# Side-chain preferences of a minibinder for a CENP-V/GFA domain-containing protein

The target, a CENP-V/GFA domain-containing protein from Pseudomonadota: MSDCYLGSCLCGGVRYSVTGFSDQVANCHCSMCRKFHGAAYGTLVGVQGLKWLSGTALIKEFVAPNGTIRTFCSNCGSSLGFRVHGAVLENIELAISTFDVDIPVAVDAQIYTDYKANWCELQPGVPAFSEGRKG

The starting 79-residue minibinder: NHHSSGLSREEQLRVIEKEIVRLKGYRAKLQVKIDIVKGLVAANQGKTTKLAKLKAKLRDLQDEYHQTSDIIDRLKRMQ

A model of the two together, with the target as the first chain:
């Protein structure tokens, strides 16, 4: 049994491994996620034990004024990660679509649904929040 | 390990505090823009195309305002 989970960008130039996951995974409908992921929403998961196995020279970041940093492959454009600027205690989140193996997590929330695209419907039966998760 | 470049906990907290202050300022600027655009929406009732563009801008500003608030809250929890 492998003790790590592998992922990569579309072109294969950036490769990574992780050893664990947070238990909260949300489809985020905010406009920034929609634009960055080129989709109706973005889906990110917190990870543990991240190692960039290859292709770190291809990794680029977009730093937004609101303190968010989004990581992508400069060769193929794959959206890879998300983190918050300003803390070395930062937890990186990865786009779950870039894992090359099945991972032991499932989407448990839909967030920022007030900003959802008009051409996409929410998933029935998954809790929806107009903004961030509420405790 | 004398080659470690990591920040001490105290340095990490100072970085977090500085970023929270910056983001509160940024959020205040967003509120000013939101207030201005709300006034423009009110002043342009009946101008269909202009109103639609203003409402889209207002929606984007409000989205960013709430995201900034969530980021501030996330940073506070790291303290």
């Amino acid at each position: 049994m492998s003790d790590c989970y592998l992922g990569s960008c579309l072109c294969g130039g950036v490769r990574y491994s992780v050893t664990g996951f947070s238990d909260q995974v949300a489809n985020c409908h905010c406009s920034m996620c929609r634009k960055f992921h080129g989709a109706a929403y973005g889906t990110l998961v917190g990870v543990q034990g991240l190692k960039w196995l290859s292709g770190t020279a291809l990794i680029k970041e977009f730093v937004a004024p609101n303190g968010t940093i989004r990581t992508f492959c400069s060769n193929c454009g794959s959206s890879l990660g998300f983190r918050v600027h300003g803390a070395v205690l930062e937890n990186i989140e990865l786009a779950i679509s870039t894992f090359d193996v099945d991972i032991p997590v499932a989407v448990d929330a839909q967030i920022y649904t007030d900003y959802k695209a008009n051409w996409c419907e929410l998933q029935p039966g998954v809790p929806a929040f107009s903004e961030g998760r509420k405790g | 390990n004398h080659h470690s470049s990591g920040l001490s906990r105290e340095e990490q907290l100072r970085v977090i505090e500085k970023e929270i202050v910056r983001l509160k300022g940024y959020r205040a600027k967003l509120q000013v823009k939101i207030d201005i655009v709300k006034g423009l929406v009110a002043a342009n009732q009946g101008k269909t195309t202009k109103l639609a563009k203003l409402k889209a801008k207002l929606r984007d500003l409000q989205d960013e305002y709430h995201q900034t608030s969530d980021i501030i809250d996330r940073l506070k929890r790291m303290q």

Binder helix 1 lies against target loops around P65 and H85, while helix 2 runs from target Y115 and C30 past Y112 to V84. All structures and binding effects here are computed, not measured. Each candidate alters the template, the best binder so far, and its changes carry forward only where stated.

## Contacts along both helices

The binder with R to Y at position 9 and I to Y at position 71 is predicted to match the template. Neither residue at position 9 steadily touches the target. Binder Y71 keeps the packing against target T68 and V84 and adds F82, but binder E19 and L75 lose contacts, which may offset the gain.

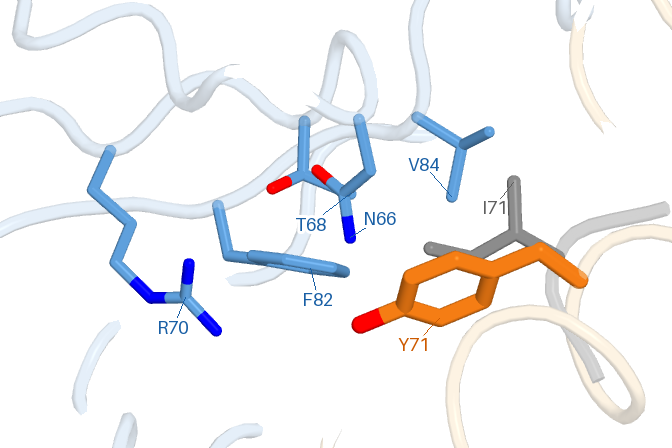
I to Y at position 71, with the old side chain gray, the new one orange, and target residues including T68, F82 and V84 blue. In every panel, a dashed line is a polar contact in that particular model; the description keeps to bonds found in a majority of the models.

Carrying E to R at position 19, the modelled complex appears less stable than the template. Glutamate rests against target H85, whereas the arginine candidate cannot be placed reliably. A longer, positive side chain may be a poor partner for that histidine.

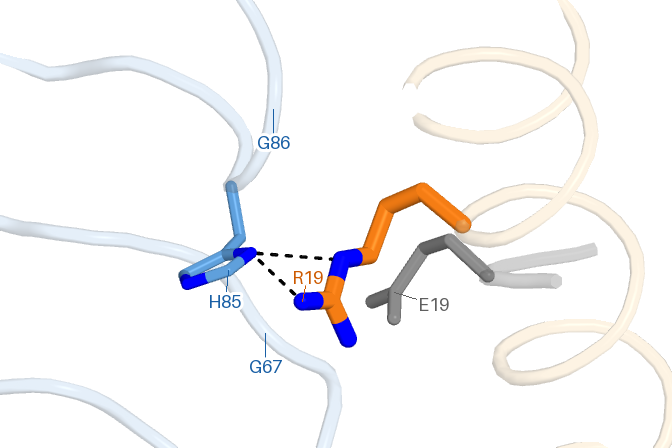
E to R at position 19, beside target H85 and G86.

The predicted effect of R to F at position 22 is weaker binding. Arginine hydrogen-bonds to the backbone of target P65. Phenylalanine has no side-chain donor, a plausible cause, although its binding geometry remains uncertain.

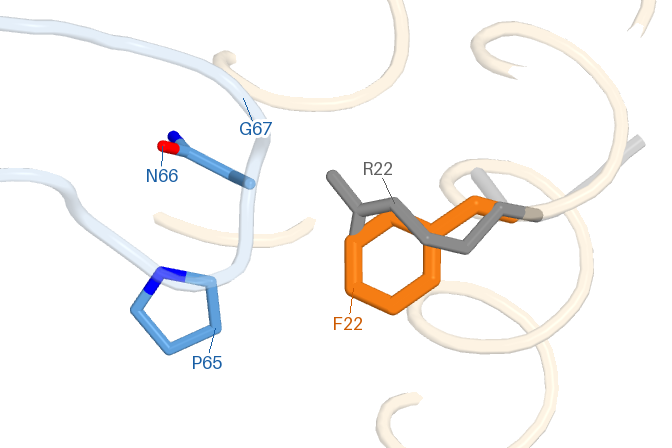
R to F at position 22, overlaid on the template's pose near target P65 and N66.

There is reason to expect that D to Y at position 63 weakens binding. Aspartate sits against target C30 and Y115 and hydrogen-bonds to the backbone and side chain of S31. No dependable arrangement emerges with tyrosine, which may be too bulky for this polar niche.

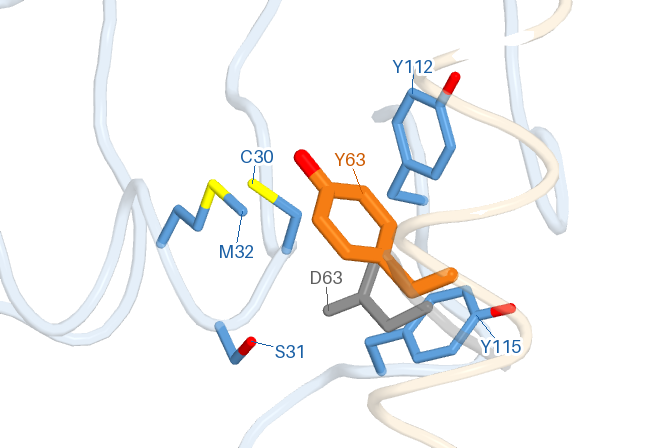
D to Y at position 63, among target C30, S31 and Y115.

## Around target Y115 and G86

Changing Q to K at position 62 seems to enhance predicted affinity, and this candidate becomes the template. Both residues only graze target Y115, so the contacts do not explain the improvement.

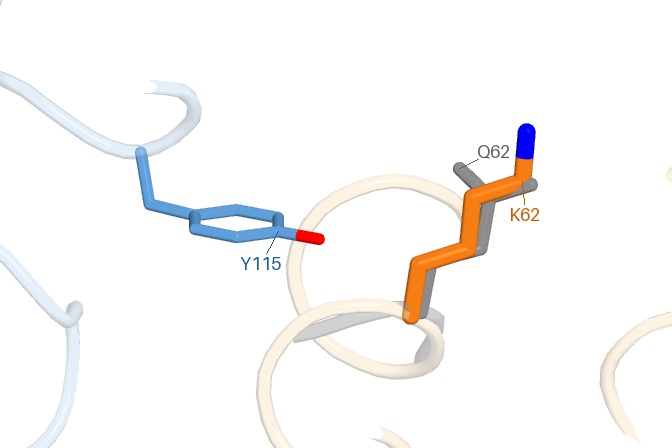
Q to K at position 62, beside target Y115.

With H to F at position 2 and R to Y at position 59, binding is expected to be maintained. Binder F2 gains packing against target I92. Binder Y59 keeps arginine's contact with target Y115 and its hydrogen bond to the D114 backbone, but loses the bond to K116. Removing a positive charge near target R34 may compensate.

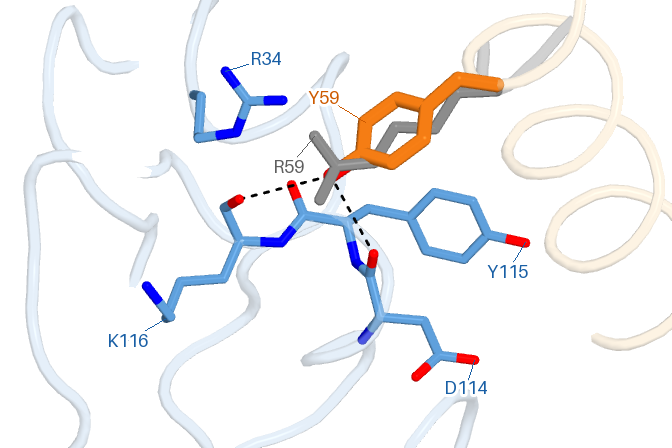
R to Y at position 59, with target R34, D114, Y115 and K116.

The binder with V to N at position 15 is predicted to outbind the template and replaces it. Valine brushes target G86, and asparagine makes no lasting contact, leaving no evident interfacial cause for the gain.

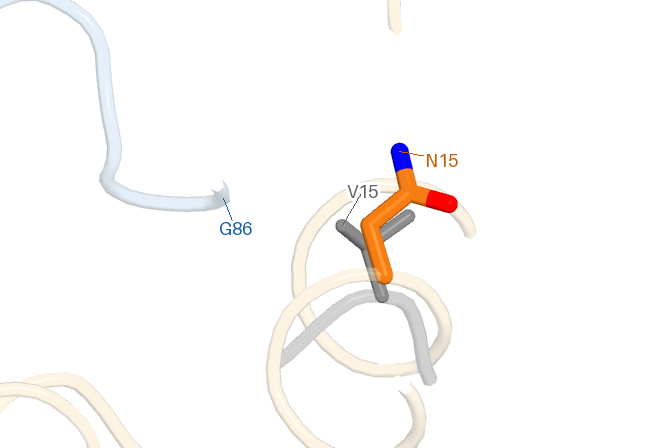
V to N at position 15, near target G86.

Carrying I to V at position 16, the computed complex appears as stable as the template. Either residue scarcely reaches target G86, so the extra carbon probably contributes little.

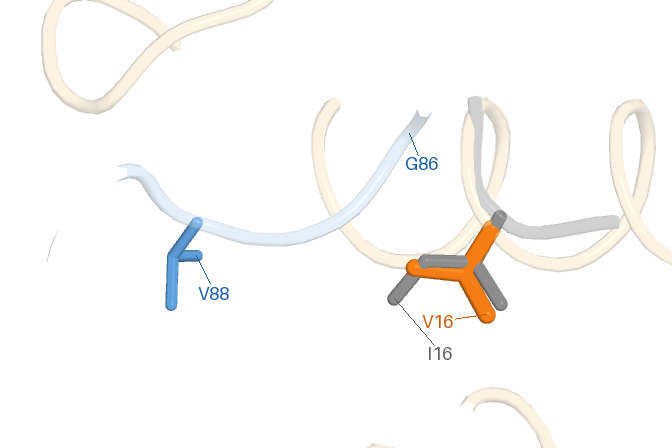
I to V at position 16, near target G86 and V88.

## The central face and its flanks

The expected effect of Q to H at position 67 is much weaker binding. Glutamine lies against target C30 and Y112, while the histidine candidate finds no convincing placement. A rigid ring may fit poorly where a flexible chain can adapt.

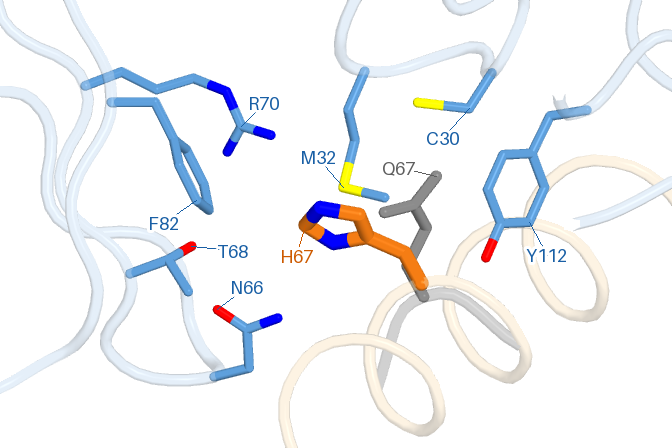
Q to H at position 67, among target C30, M32 and Y112.

There is reason to expect that H to W at position 3 with I to N at position 71 strengthens binding, and both enter the template. Binder W3 meets target L50, where histidine had no steady partner. Binder N71 retains packing against target V84 and adds hydrogen bonds to target T68 and the N66 backbone, suggesting that an amide suits this partly polar surface. Binder T68 and R74 also gain packing, and neither change can take sole credit.

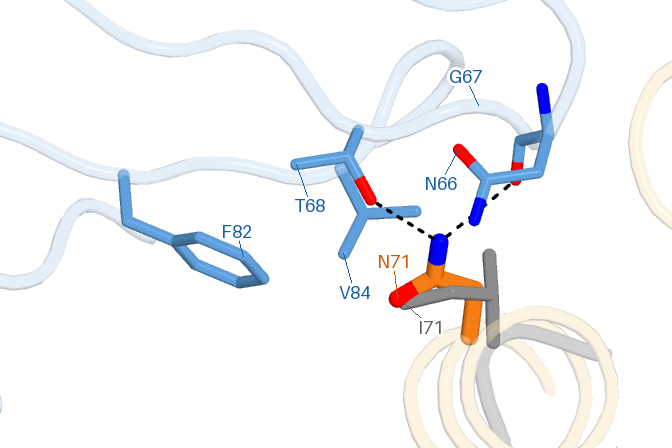
I to N at position 71, with target N66, T68 and V84.

Together, E to D at position 19, R to V at position 59 and T to S at position 68 seem to diminish predicted affinity greatly. Binder D19 still bonds to target H85 but loses G86. Binder V59 keeps target Y115 but forfeits the backbone bonds to D114 and K116, and binder S68 hardly reaches target N66. All three side chains are shorter, so lost reach may be responsible, though their shares are unknown.

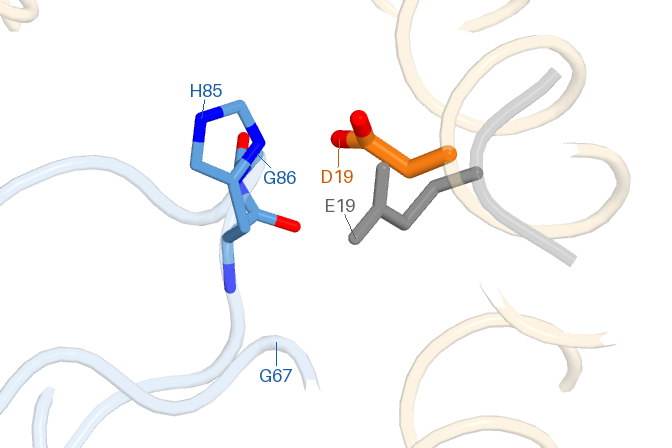
E to D at position 19, beside target H85 and G86.

With N to G at position 71, modelled binding is reduced. Glycine loses the hydrogen bonds to target N66 and T68 and most contact with V84, which suggests that the asparagine side chain contributes. Glycine may also destabilize the helix.

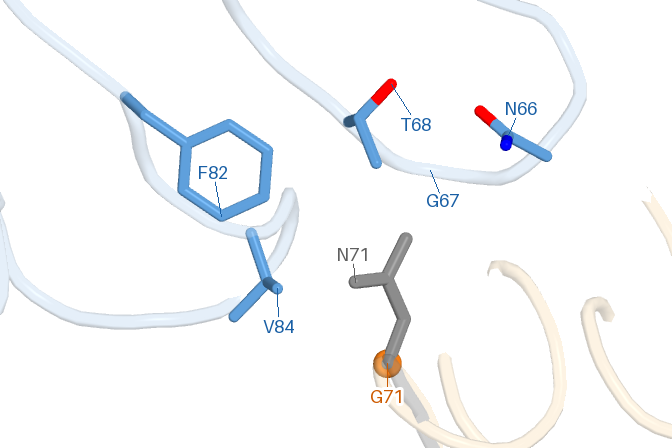
N to G at position 71, with target N66, T68 and V84.

The binder with E to D at position 64, Q to M at position 67 and M to L at position 78 is predicted to outbind the template, and all three changes carry forward. Binder D64 turns packing against target N66 into a hydrogen bond, while binder T68 loses its contact there. Binder M67 preserves glutamine's contacts with target C30, M32 and Y112, and binder L78 preserves those with target A87 and N91. The new bond or a more hydrophobic fit at position 67 could explain the gain, but neither is isolated.

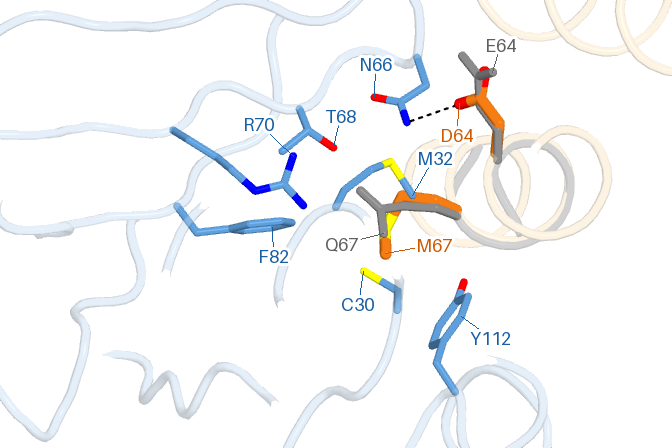
Q to M at position 67 and E to D at position 64, with target C30, M32, N66 and Y112.

## The binder's N terminus and the target H85 loop

Carrying N to M at position 1, H to Y at position 2 and L to Y at position 75, the modelled complex appears less stable than the template. The terminal residues make little contact before or after. Binder Y75 keeps target V84 but trades G86 and A87 for packing and a backbone hydrogen bond at H85. Binder W3 leaves target W52 for this loop, where binder Q12 and E19 lose packing, so the larger ring may disturb its neighbours.

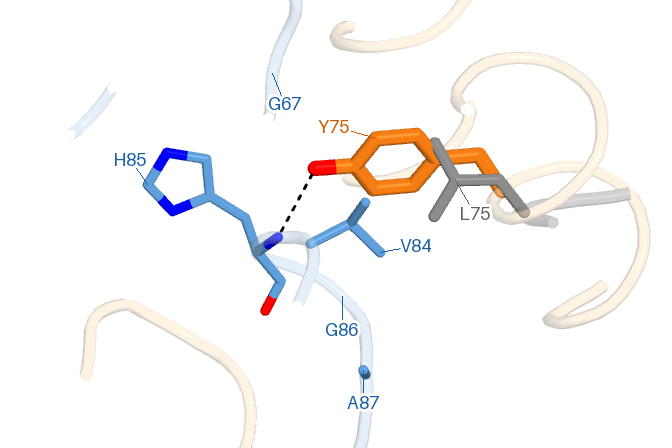
L to Y at position 75, against target V84, H85, G86 and A87.

The predicted effect of N to W at position 1 is neither stronger nor weaker binding. Asparagine skims target T56, whereas tryptophan lies against target W52, T56, I59 and E61 and hydrogen-bonds to E61. These added contacts bring no evident benefit, perhaps because ordering a flexible terminus has a cost.

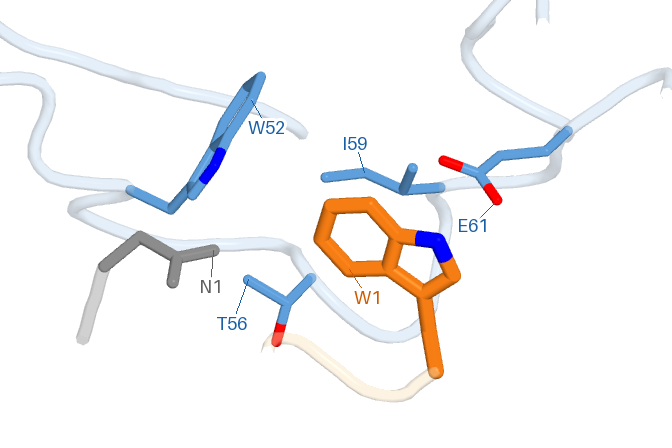
N to W at position 1, with the template overlaid on the new pose near target W52, T56, I59 and E61.

## From target N66 to Y112

There is reason to expect that L to F at position 23 weakens binding. Phenylalanine extends leucine's packing from target N66 to G67 and V84, but binder R22 loses its bond to the target P65 backbone. The added bulk may displace a more useful interaction.

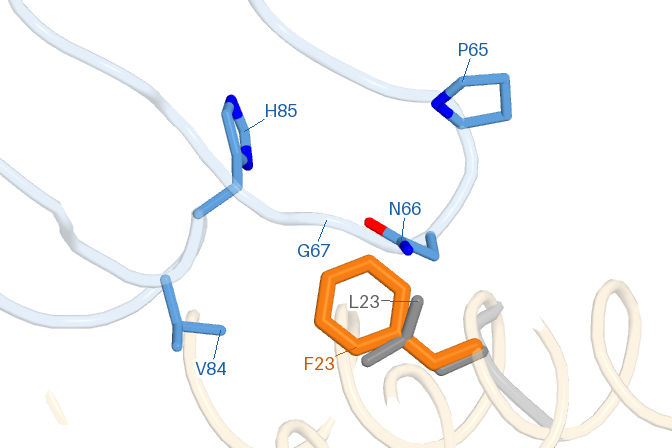
L to F at position 23, near target P65, N66, G67 and V84.

Changing N to Y at position 71 seems to diminish computed affinity sharply. Tyrosine spreads across target N66, T68, F82 and V84, yet the hydrogen bonds from binder positions 71 and 64 to target N66 disappear. Tyrosine may be tolerated in the first candidate because the isoleucine it replaces there has no such bond to lose.

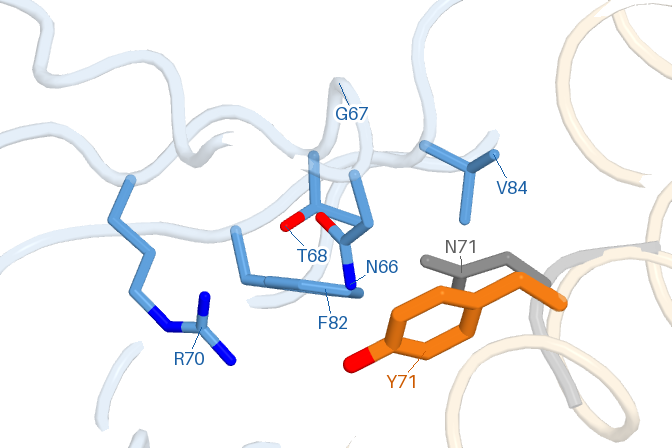
N to Y at position 71, with target N66, T68, F82 and V84.

With L to V at position 23, Y to V at position 26 and D to Y at position 70, predicted binding is greatly reduced. The valines retain only glancing contact with target N66 and P65. Binder Y70 loses aspartate's hydrogen bond and packing with target Y112 and merely brushes E93. The binder shifts on the target, plausibly because both helices lose support, though no single change can be blamed.

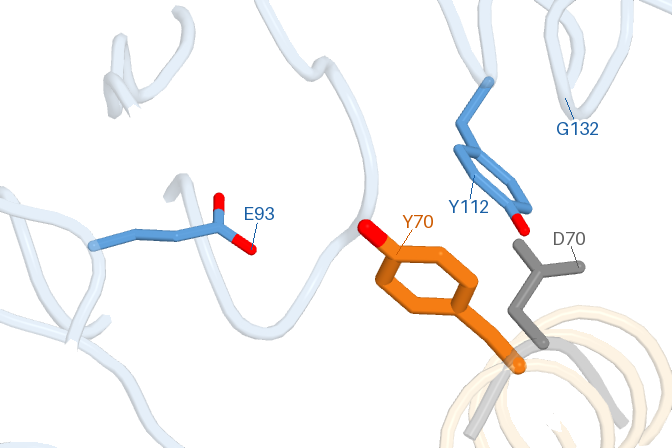
D to Y at position 70, near target E93, Y112 and G132.

## The interface as a whole

The best design, predicted to bind far better than the start: NHWSSGLSREEQLRNIEKEIVRLKGYRAKLQVKIDIVKGLVAANQGKTTKLAKLKAKLRDLKDDYHMTSDNIDRLKRLQ

It differs from the starting binder by carrying W3, N15, K62, D64, M67, N71 and L78.

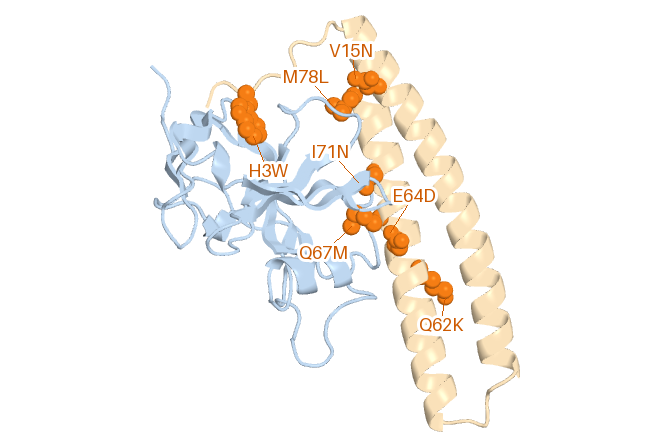
The final complex, with the target pale blue, the binder pale orange, and side chains that differ from the start as orange spheres.

On helix 2, the predictions favor compact hydrogen-bonding residues: binder D63 at target S31, N71 at target N66 and, on evidence from combined changes, D64 at target N66 and D70 at target Y112. Position 67 appears to need a flexible chain, such as methionine or glutamine, against target C30 and Y112. Position 59 seems to need a donor long enough to reach the target D114 backbone.

On helix 1, they favor glutamate at position 19 beside target H85, arginine at 22 for the target P65 backbone, and leucine at 23 with tyrosine at 26 over target N66. Binder K62 and N15 are favored without a clear structural reason.

The predictions disfavor the aromatic replacements tried at binder positions 22, 23, 63 and 67, arginine at 19, and glycine or tyrosine in place of N71. Combined changes also caution against tyrosine at 70 or 75 and against shortening several contacting side chains together. Extra packing generally appears a poor exchange for this site's hydrogen bonds.